Client: The target is a bacterial Ig domain-containing protein from Microbacteriaceae: MDAAEKAMRVFVQRDLPYDQWWKQLSPSLTPDGVYAFEYTDPRNVPASKVTGNGRVSAAPSATSITVLVPTDIGQYQVTLDRRVEDGTPPGPWLVDNMTPPGAD

The starting binder is a nanobody: QVQLQESGGGLVQAGGSLRLSCAVSGISIPADKMYWYRQAPGKQRELVAIISIGGTAYYADSAKGRFTISRDNTKNTVYLQMDNLKPEDTAVYYCNAFVNFVRYWGQGTQVTVSS

Predicted complex (target, then binder):
Amino acid sequence: MDAAEKAMRVFVQRDLPYDQWWKQLSPSLTPDGVYAFEYTDPRNVPASKVTGNGRVSAAPSATSITVLVPTDIGQYQVTLDRRVEDGTPPGPWLVDNMTPPGAD
Amino acid sequence: QVQLQESGGGLVQAGGSLRLSCAVSGISIPADKMYWYRQAPGKQRELVAIISIGGTAYYADSAKGRFTISRDNTKNTVYLQMDNLKPEDTAVYYCNAFVNFVRYWGQGTQVTVSS
């Protein structure tokens, strides 16, 4: 949950120059998340403010969860993945996607 | 409703070529980025290529020099030309489109390269 909220608070900082925005955002993302959001214009991000705490809405597997994060435009759907290999501790939760309200 | 439809997969001998297509319907604007991914049995899905709305392409190392991504913005369609195919290229190939901060996935098309 903290990973989803942290990523969203950076994501909605629409006034940051791209280089600063990307430097802060990209460490929170999976490789697929990086491919999706790299070279997008932060000024076009649909939300501008996180308005509350995230809430897990789905956990389809031990390595995948969905967190709803409230924003000024509604509940943002944040999907997160982590890597789990036998004999090692689970990896950190990283953001795979951030979907605006009503997109599905 | 946004829908992605892949086509062009199939069985081909090593050294051969295939051209994949993916048409995006249900959108009124061209996709910002279009992607090809693939997933081989027992492996994680991996990026193959990306193409921007302006036509700038990026390729994963495994695809460089053999695969060419292109797009037709008037048809909202992305293509993957795959040349000099190897058995290691056997996978389900998925297209993906990024439209106004939303990602959309196709259902995949099977590519099988025999030795």
């Amino acid at each position: 949950m903290d990973a989803a909220e942290k990523a969203m608070r950076v994501f909605v900082q629409r006034d940051l120059p791209y280089d600063q925005w990307w430097k802060q955002l990209s460490p929170s993302l999976t490789p697929d998340g990086v491919y999706a959001f790299e070279y997008t214009d932060p000024r076009n991000v649909p939300a501008s403010k996180v308005t509350g705490n995230g809430r897990v809405s789905a956990a389809p597997s031990a390595t995948s969860i969905t967190v709803l994060v409230p924003t000024d435009i509604g509940q943002y759907q944040v999907t997160l993945d982590r890597r789990v290999e036998d004999g090692t501790p689970p990896g950190p939760w990283l953001v795979d996607n951030m979907t605006p309200p009503g997109a599905d | 409703q946004v829908q992605l439809q892949e086509s062009g997969g199939g069985l081909v001998q090593a050294g051969g070529s295939l051209r994949l297509s993916c048409a995006v319907s249900g959108i009124s604007i061209p996709a910002d980025k279009m992607y090809w991914y693939r997933q081989a049995p027992g492996k994680q899905r991996e990026l193959v290529a990306i193409i921007s709305i302006g036509g700038t392409a990026y390729y994963a190392d495994s695809a460089k020099g053999r695969f060419t991504i292109s797009r037709d913005n008037t048809k909202n369609t992305v293509y993957l030309q795959m040349d000099n195919l190897k058995p290691e290229d056997t996978a389900v190939y998925y297209c993906n489109a990024f439209v106004n901060f939303v990602r959309y996935w196709g259902q995949g098309t099977q590519v099988t390269v025999s030795s």

How does it sit?

Consultant: Both the structures and the changes in binding are computed, not measured. Numbering is sequential along each chain.

In CDR1, Lys33 hydrogen-bonds to the backbone of target Tyr35, Ala36 and Glu38. The binder's own Tyr35, Leu47 and Ile50 gather around target Tyr35, while framework Tyr37 hydrogen-bonds to target Asp32. CDR3 supplies hydrophobic contacts through Phe98, Phe101 and Val102, and its Arg103 pairs with target Asp96.

Client: What does Phe98Thr do in CDR3?

Consultant: It is predicted to bind worse. Phe98 rests against target Ala36, Phe37 and Thr40, and a small, polar threonine probably cannot cover that patch. The variant has no reliable pose.

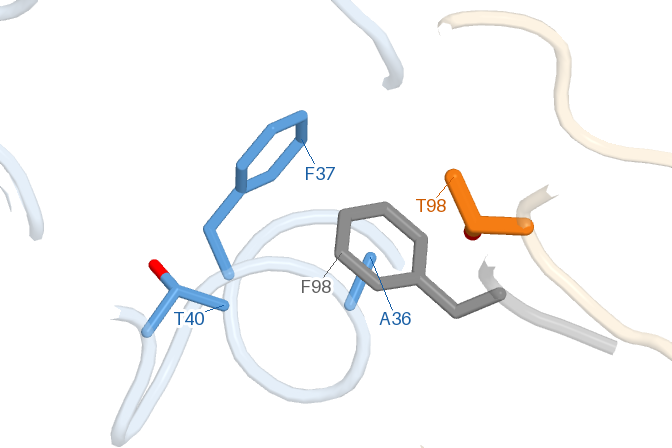
Phe98Thr overlaid on the parent pose, with the old side chain gray, the new one orange, and target Ala36, Phe37 and Thr40 blue. Here and below, any dashes link polar atoms that lie close in one sampled model; only those that persist from model to model count as bonds in the text.

Client: And Phe98Tyr/Val102Lys?

Consultant: Predicted binding is worse, with no dependable placement. Tyrosine adds a hydroxyl near a largely nonpolar patch, and lysine puts charge where valine meets target Pro100 and Ala103. Either could be responsible.

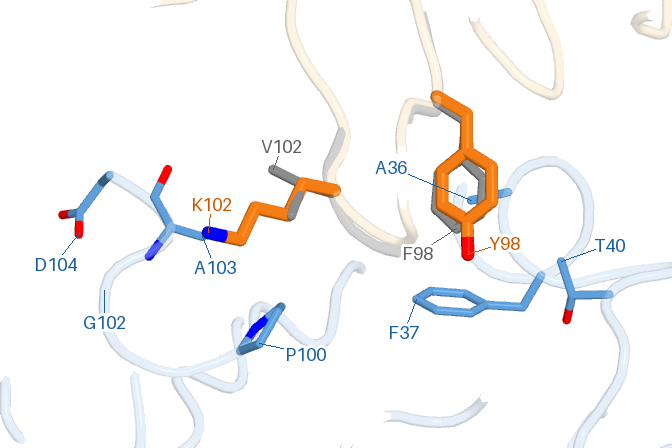
Phe98Tyr/Val102Lys on the parent pose, near target Ala36, Phe37, Pro100 and Ala103.

Client: What about Lys33Tyr/Phe98Tyr?

Consultant: This pair is predicted to bind worse. Lysine's amino group suits the target's backbone oxygens, which a rigid tyrosine may struggle to reach. The new contacts are uncertain, and neither substitution is isolated.

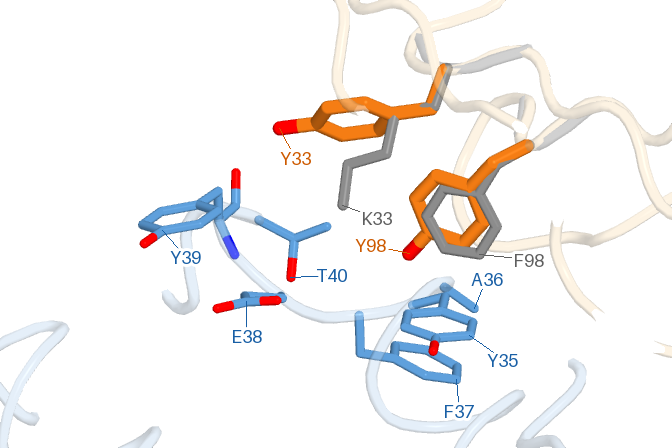
Lys33Tyr/Phe98Tyr on the parent pose, beside target Tyr35 through Thr40.

Client: How does Lys33His fare alone?

Consultant: Worse binding is predicted, without a settled pose. Histidine is shorter and mostly neutral, which suggests that bonding to the backbone of target Tyr35, Ala36 and Glu38 needs lysine's reach or charge.

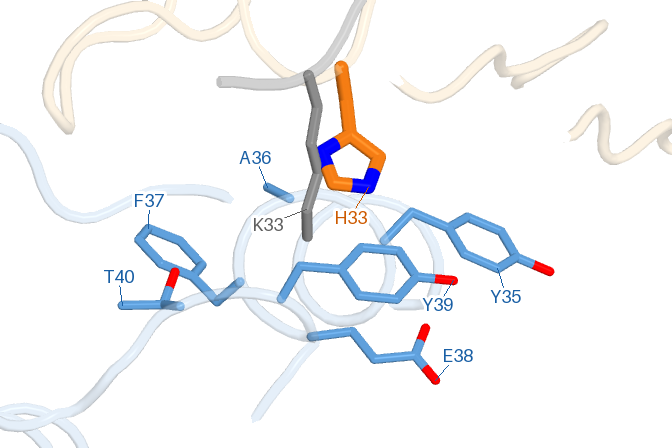
Lys33His beside target Tyr35, Ala36 and Glu38.

Client: What happens with Lys33Val/Phe101Tyr?

Consultant: It is predicted to bind worse and cannot be placed reliably. Valine's side chain makes no hydrogen bonds. Phe101 nestles among target Phe11, Phe37, Thr40, Asn44, Val45 and Pro46, where a hydroxyl might be costly to bury, though its separate effect is unknown.

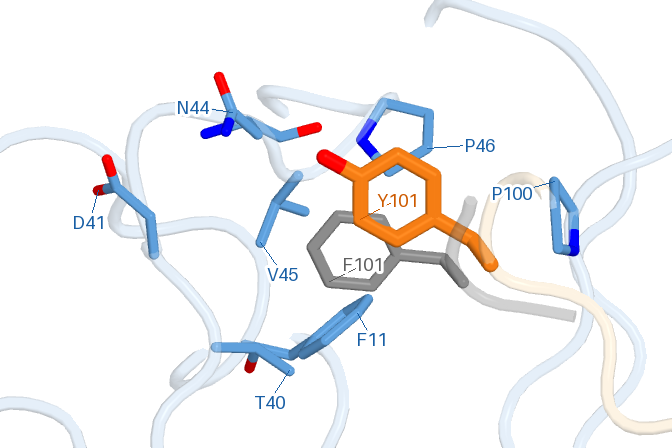
Phe101Tyr on the parent pose, among target Phe11, Val45 and Pro46.

Client: And Lys33Val/Arg103Phe?

Consultant: The prediction is worse binding, with an uncertain pose. Besides losing lysine, the binder gives up arginine's salt bridge to target Asp96 and its hydrogen bonds to the backbone of target Asp32 and Asp96. Nonpolar side chains cannot supply these.

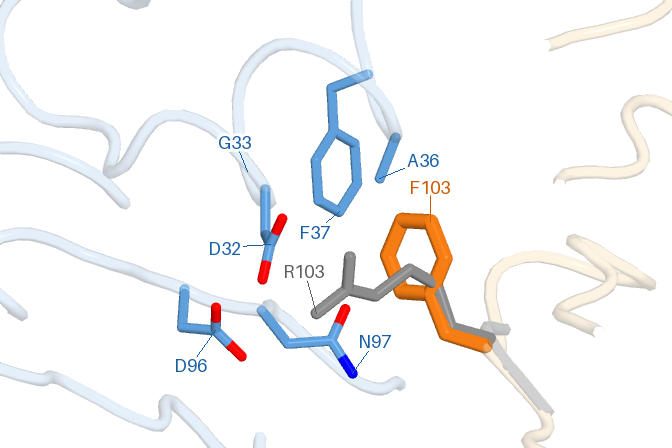
Arg103Phe on the parent pose, near target Asp32, Ala36 and Asp96.

Client: What about Tyr35Arg/Phe101Gly, spanning CDR1 and CDR3?

Consultant: That variant is predicted to bind worse. It removes the ring lying against target Tyr35 and the ring beside target Phe11 and Pro46. Lost packing is a plausible cause, although no trustworthy pose emerges.

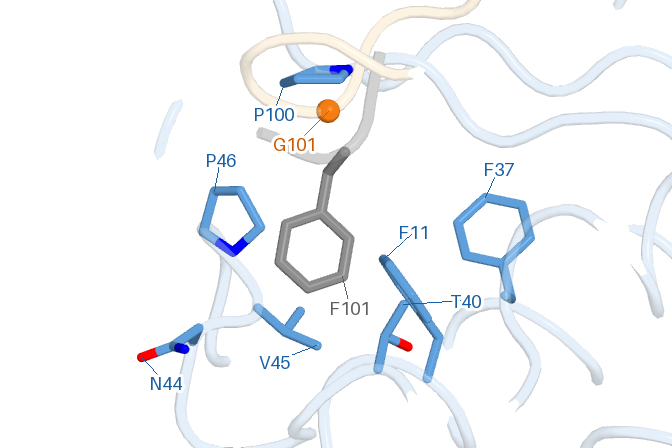
Phe101Gly on the parent pose, among target Phe11, Phe37 and Pro46.

Client: What does Ile50Arg do in CDR2?

Consultant: It is predicted to bind better and enters the parent sequence. Isoleucine simply leans on target Tyr35, whereas the long, positive arginine forms a salt bridge with target Glu38, the likely source of the gain. Nearby, binder Lys33 trades its bond to target Tyr35's backbone for one to target Thr40, which binder Phe98 stops touching.

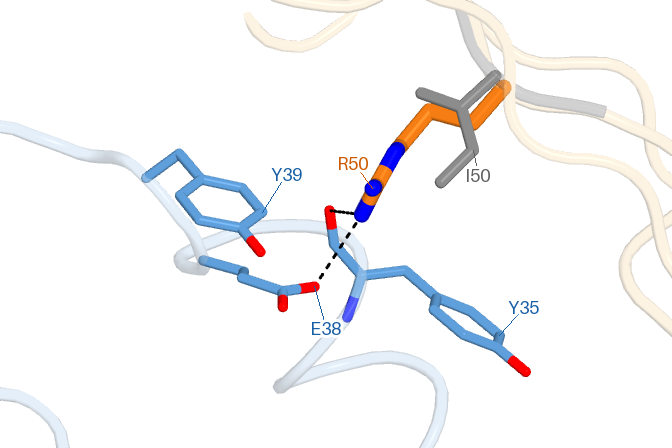
Ile50Arg with target Tyr35, Glu38 and Tyr39.

Client: And Tyr58Lys, in the same loop?

Consultant: Binding is predicted to be worse. Tyrosine only grazes target Tyr35 and lysine gains a salt bridge to target Glu38, so the contacts do not explain this. Perhaps another positive charge adds little where binder Arg50 already serves that glutamate.

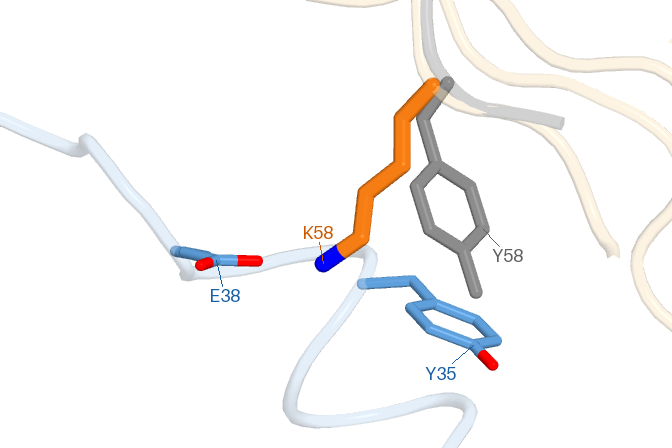
Tyr58Lys with target Tyr35 and Glu38.

Client: How about Asp32Thr/Phe98Tyr on the binder?

Consultant: It is predicted to bind far worse, with no reliable placement. CDR1's Asp32 merely brushes target Thr40, while Phe98 covers target Ala36 and Phe37. Every trial containing Phe98Tyr has lost ground, making the hydroxyl suspect, but none tests it alone.

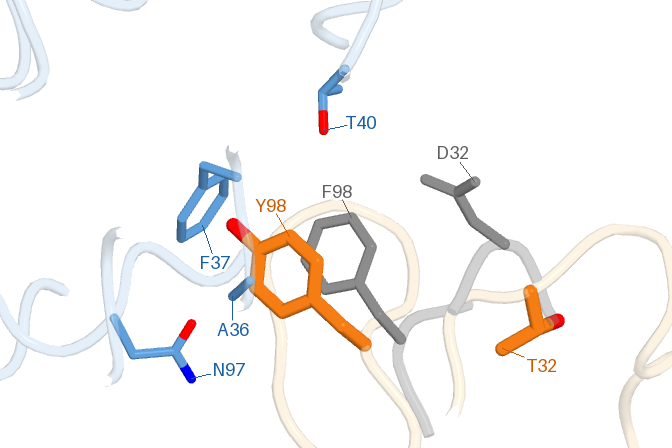
Asp32Thr/Phe98Tyr on the parent pose, near target Ala36, Phe37 and Thr40.

Client: What follows from Tyr35Leu in CDR1?

Consultant: Far worse predicted binding, and an unresolved pose. The binder's tyrosine both presses against target Tyr35 and hydrogen-bonds to its backbone. Leucine lacks the ring and hydroxyl, so hydrophobicity alone seems insufficient.

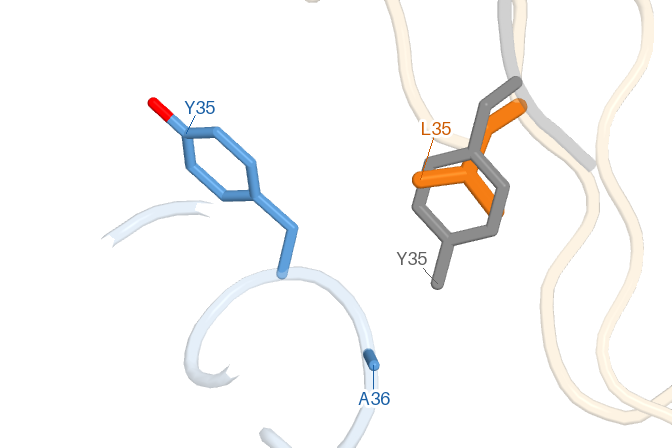
Tyr35Leu beside target Tyr35 and Ala36.

Client: And Phe98Met/Arg103Lys in CDR3?

Consultant: Together they are predicted to bind better, and both are carried forward. Methionine keeps the contacts with target Ala36 and Phe37. Lysine still meets target Ala36 and Asn97, but drops arginine's bond to the backbone of target Asp32. Binder Lys33 and Val102 gain packing against target Ala36 and Thr99, respectively. Flexible methionine and a slimmer lysine tip may let the surfaces settle closer, though neither earns the credit alone.

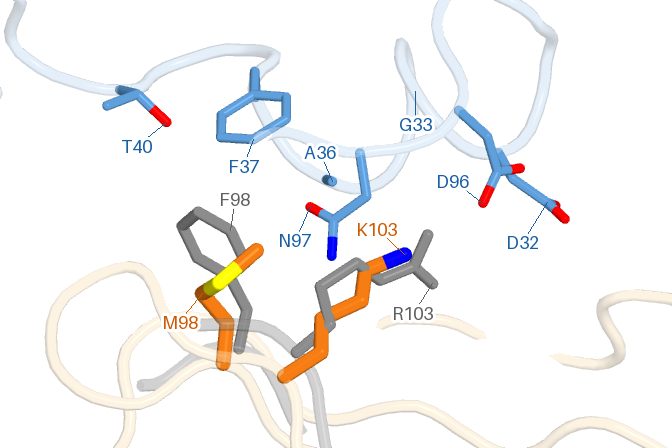
Phe98Met/Arg103Lys with target Asp32, Ala36, Phe37 and Asn97.

Client: What about Val102Ala?

Consultant: This is predicted to bind far worse. Valine's branches touch target Thr99, Pro100 and Ala103, and alanine's lone methyl probably falls short of them. The variant's placement is uncertain.

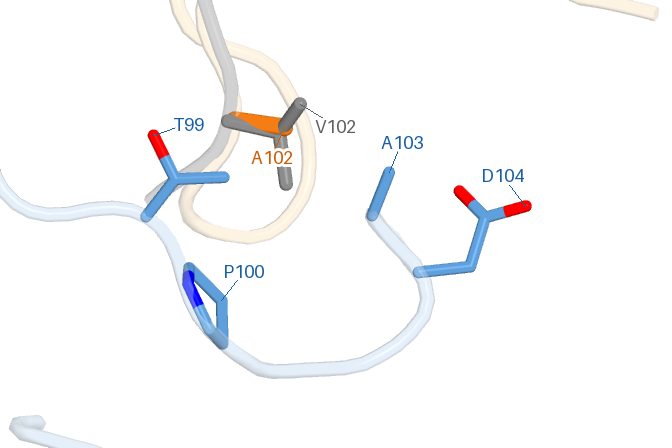
Val102Ala on the parent pose, beside target Thr99, Pro100 and Ala103.

Client: How does Arg50Gln/Tyr104Lys compare?

Consultant: Predicted binding is far worse, with no dependable pose. In the parent sequence, Arg50 pairs with target Glu38, lies against target Tyr35 and bonds to its backbone. Neutral glutamine cannot keep the salt bridge. CDR3's Tyr104 has no consistent target contact, but replacing it could still disturb the loop.

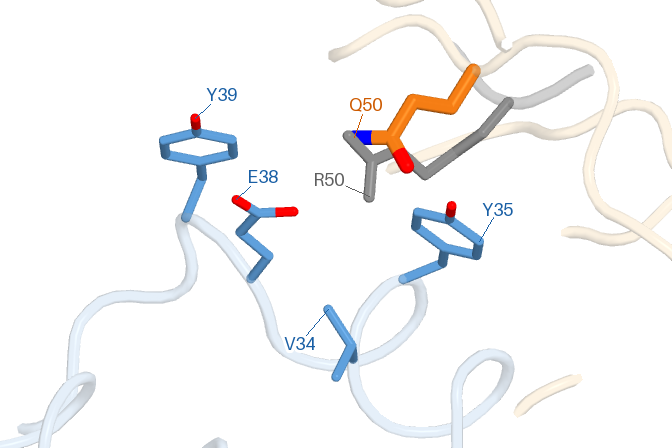
Arg50Gln with target Tyr35, Glu38 and Tyr39.

Client: And Thr56Ile/Ala57Ile in CDR2?

Consultant: The pair is predicted to bind better, so both join the parent sequence. Neither original residue engages the target steadily. Ile56 now reaches target Tyr39, while Ile57 makes no lasting contact and binder Val102 loses target Thr99. Covering the aromatic ring plausibly helps, but Ile56 is not tested separately.

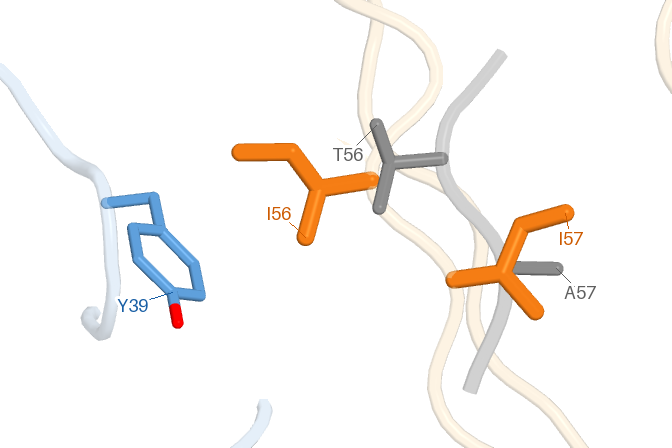
Thr56Ile/Ala57Ile with target Tyr39.

Client: What does Tyr35Arg do by itself?

Consultant: It is predicted to bind far worse and has no settled pose. Arginine can donate hydrogen bonds, yet apparently cannot reproduce tyrosine's fit against target Tyr35 and its backbone. Taken with the leucine result, this suggests a need for ring and hydroxyl together.

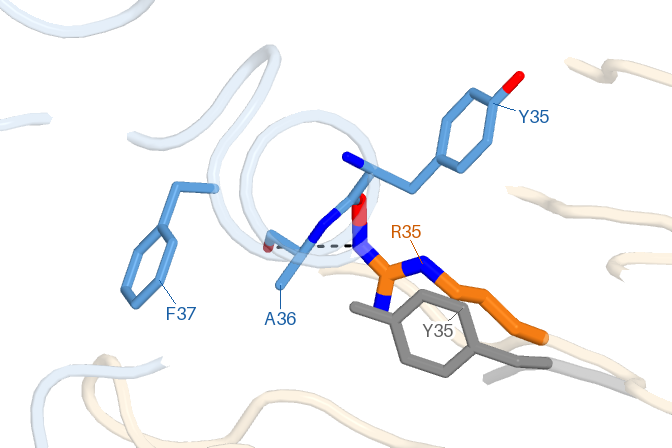
Tyr35Arg near target Tyr35, Ala36 and Phe37.

Client: And Ser52Val in CDR2?

Consultant: Better binding is predicted, and the substitution stays. Serine has no persistent contact, whereas valine sits against target Tyr39. Its methyl groups probably extend the nonpolar cover that binder Ile56 gives this ring.

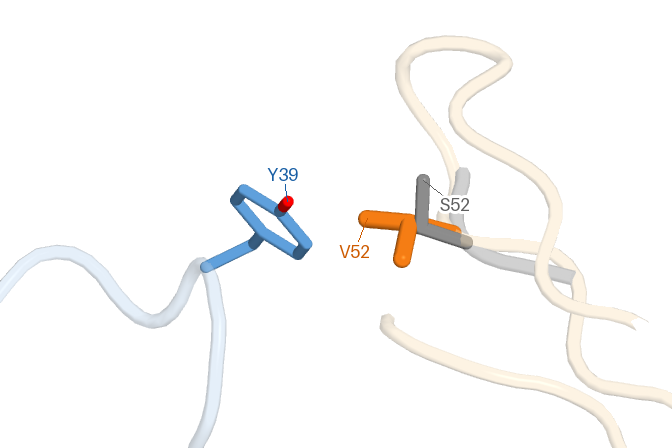
Ser52Val beside target Tyr39.

Client: Which design comes out best overall?

Consultant: The one carrying Ile50Arg/Ser52Val/Thr56Ile/Ala57Ile/Phe98Met/Arg103Lys: QVQLQESGGGLVQAGGSLRLSCAVSGISIPADKMYWYRQAPGKQRELVARIVIGGIIYYADSAKGRFTISRDNTKNTVYLQMDNLKPEDTAVYYCNAMVNFVKYWGQGTQVTVSS

It is predicted to bind far better than the start, with a confidently modelled interface.

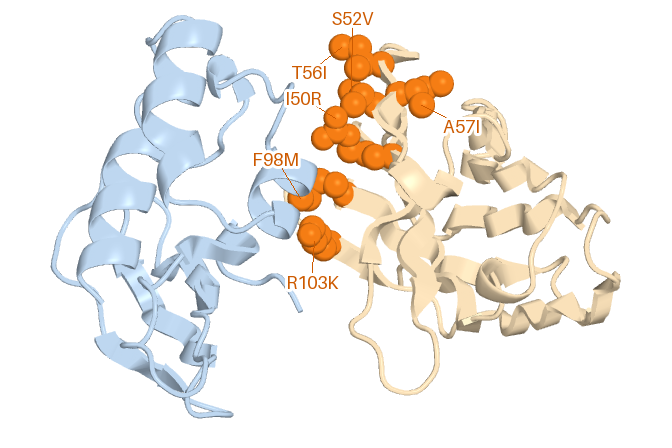
The final complex, with the target pale blue, the binder pale orange and side chains that differ from the start as orange spheres.

Client: What does this target want from a binder?

Consultant: The predictions favor a close grip on the target's stretch from Tyr35 to Thr40. Binder Lys33 and Tyr35 supply hydrogen bonds to its backbone, with framework Tyr37 and Leu47 in support. In CDR2, they favor a long, positive side chain at 50 for target Glu38, branched hydrophobic ones at 52 and 56 for target Tyr39, and tyrosine over lysine at 58. In CDR3, they favor nonpolar bulk from Met98, Phe101 and Val102, with methionine tested only alongside Lys103.

They argue against replacing binder Lys33 or Tyr35, shrinking Val102 or putting a small polar residue at 98. Less certainly, because those trials combine substitutions, they discourage tyrosine at 98, altering Phe101 and neutralizing Arg50.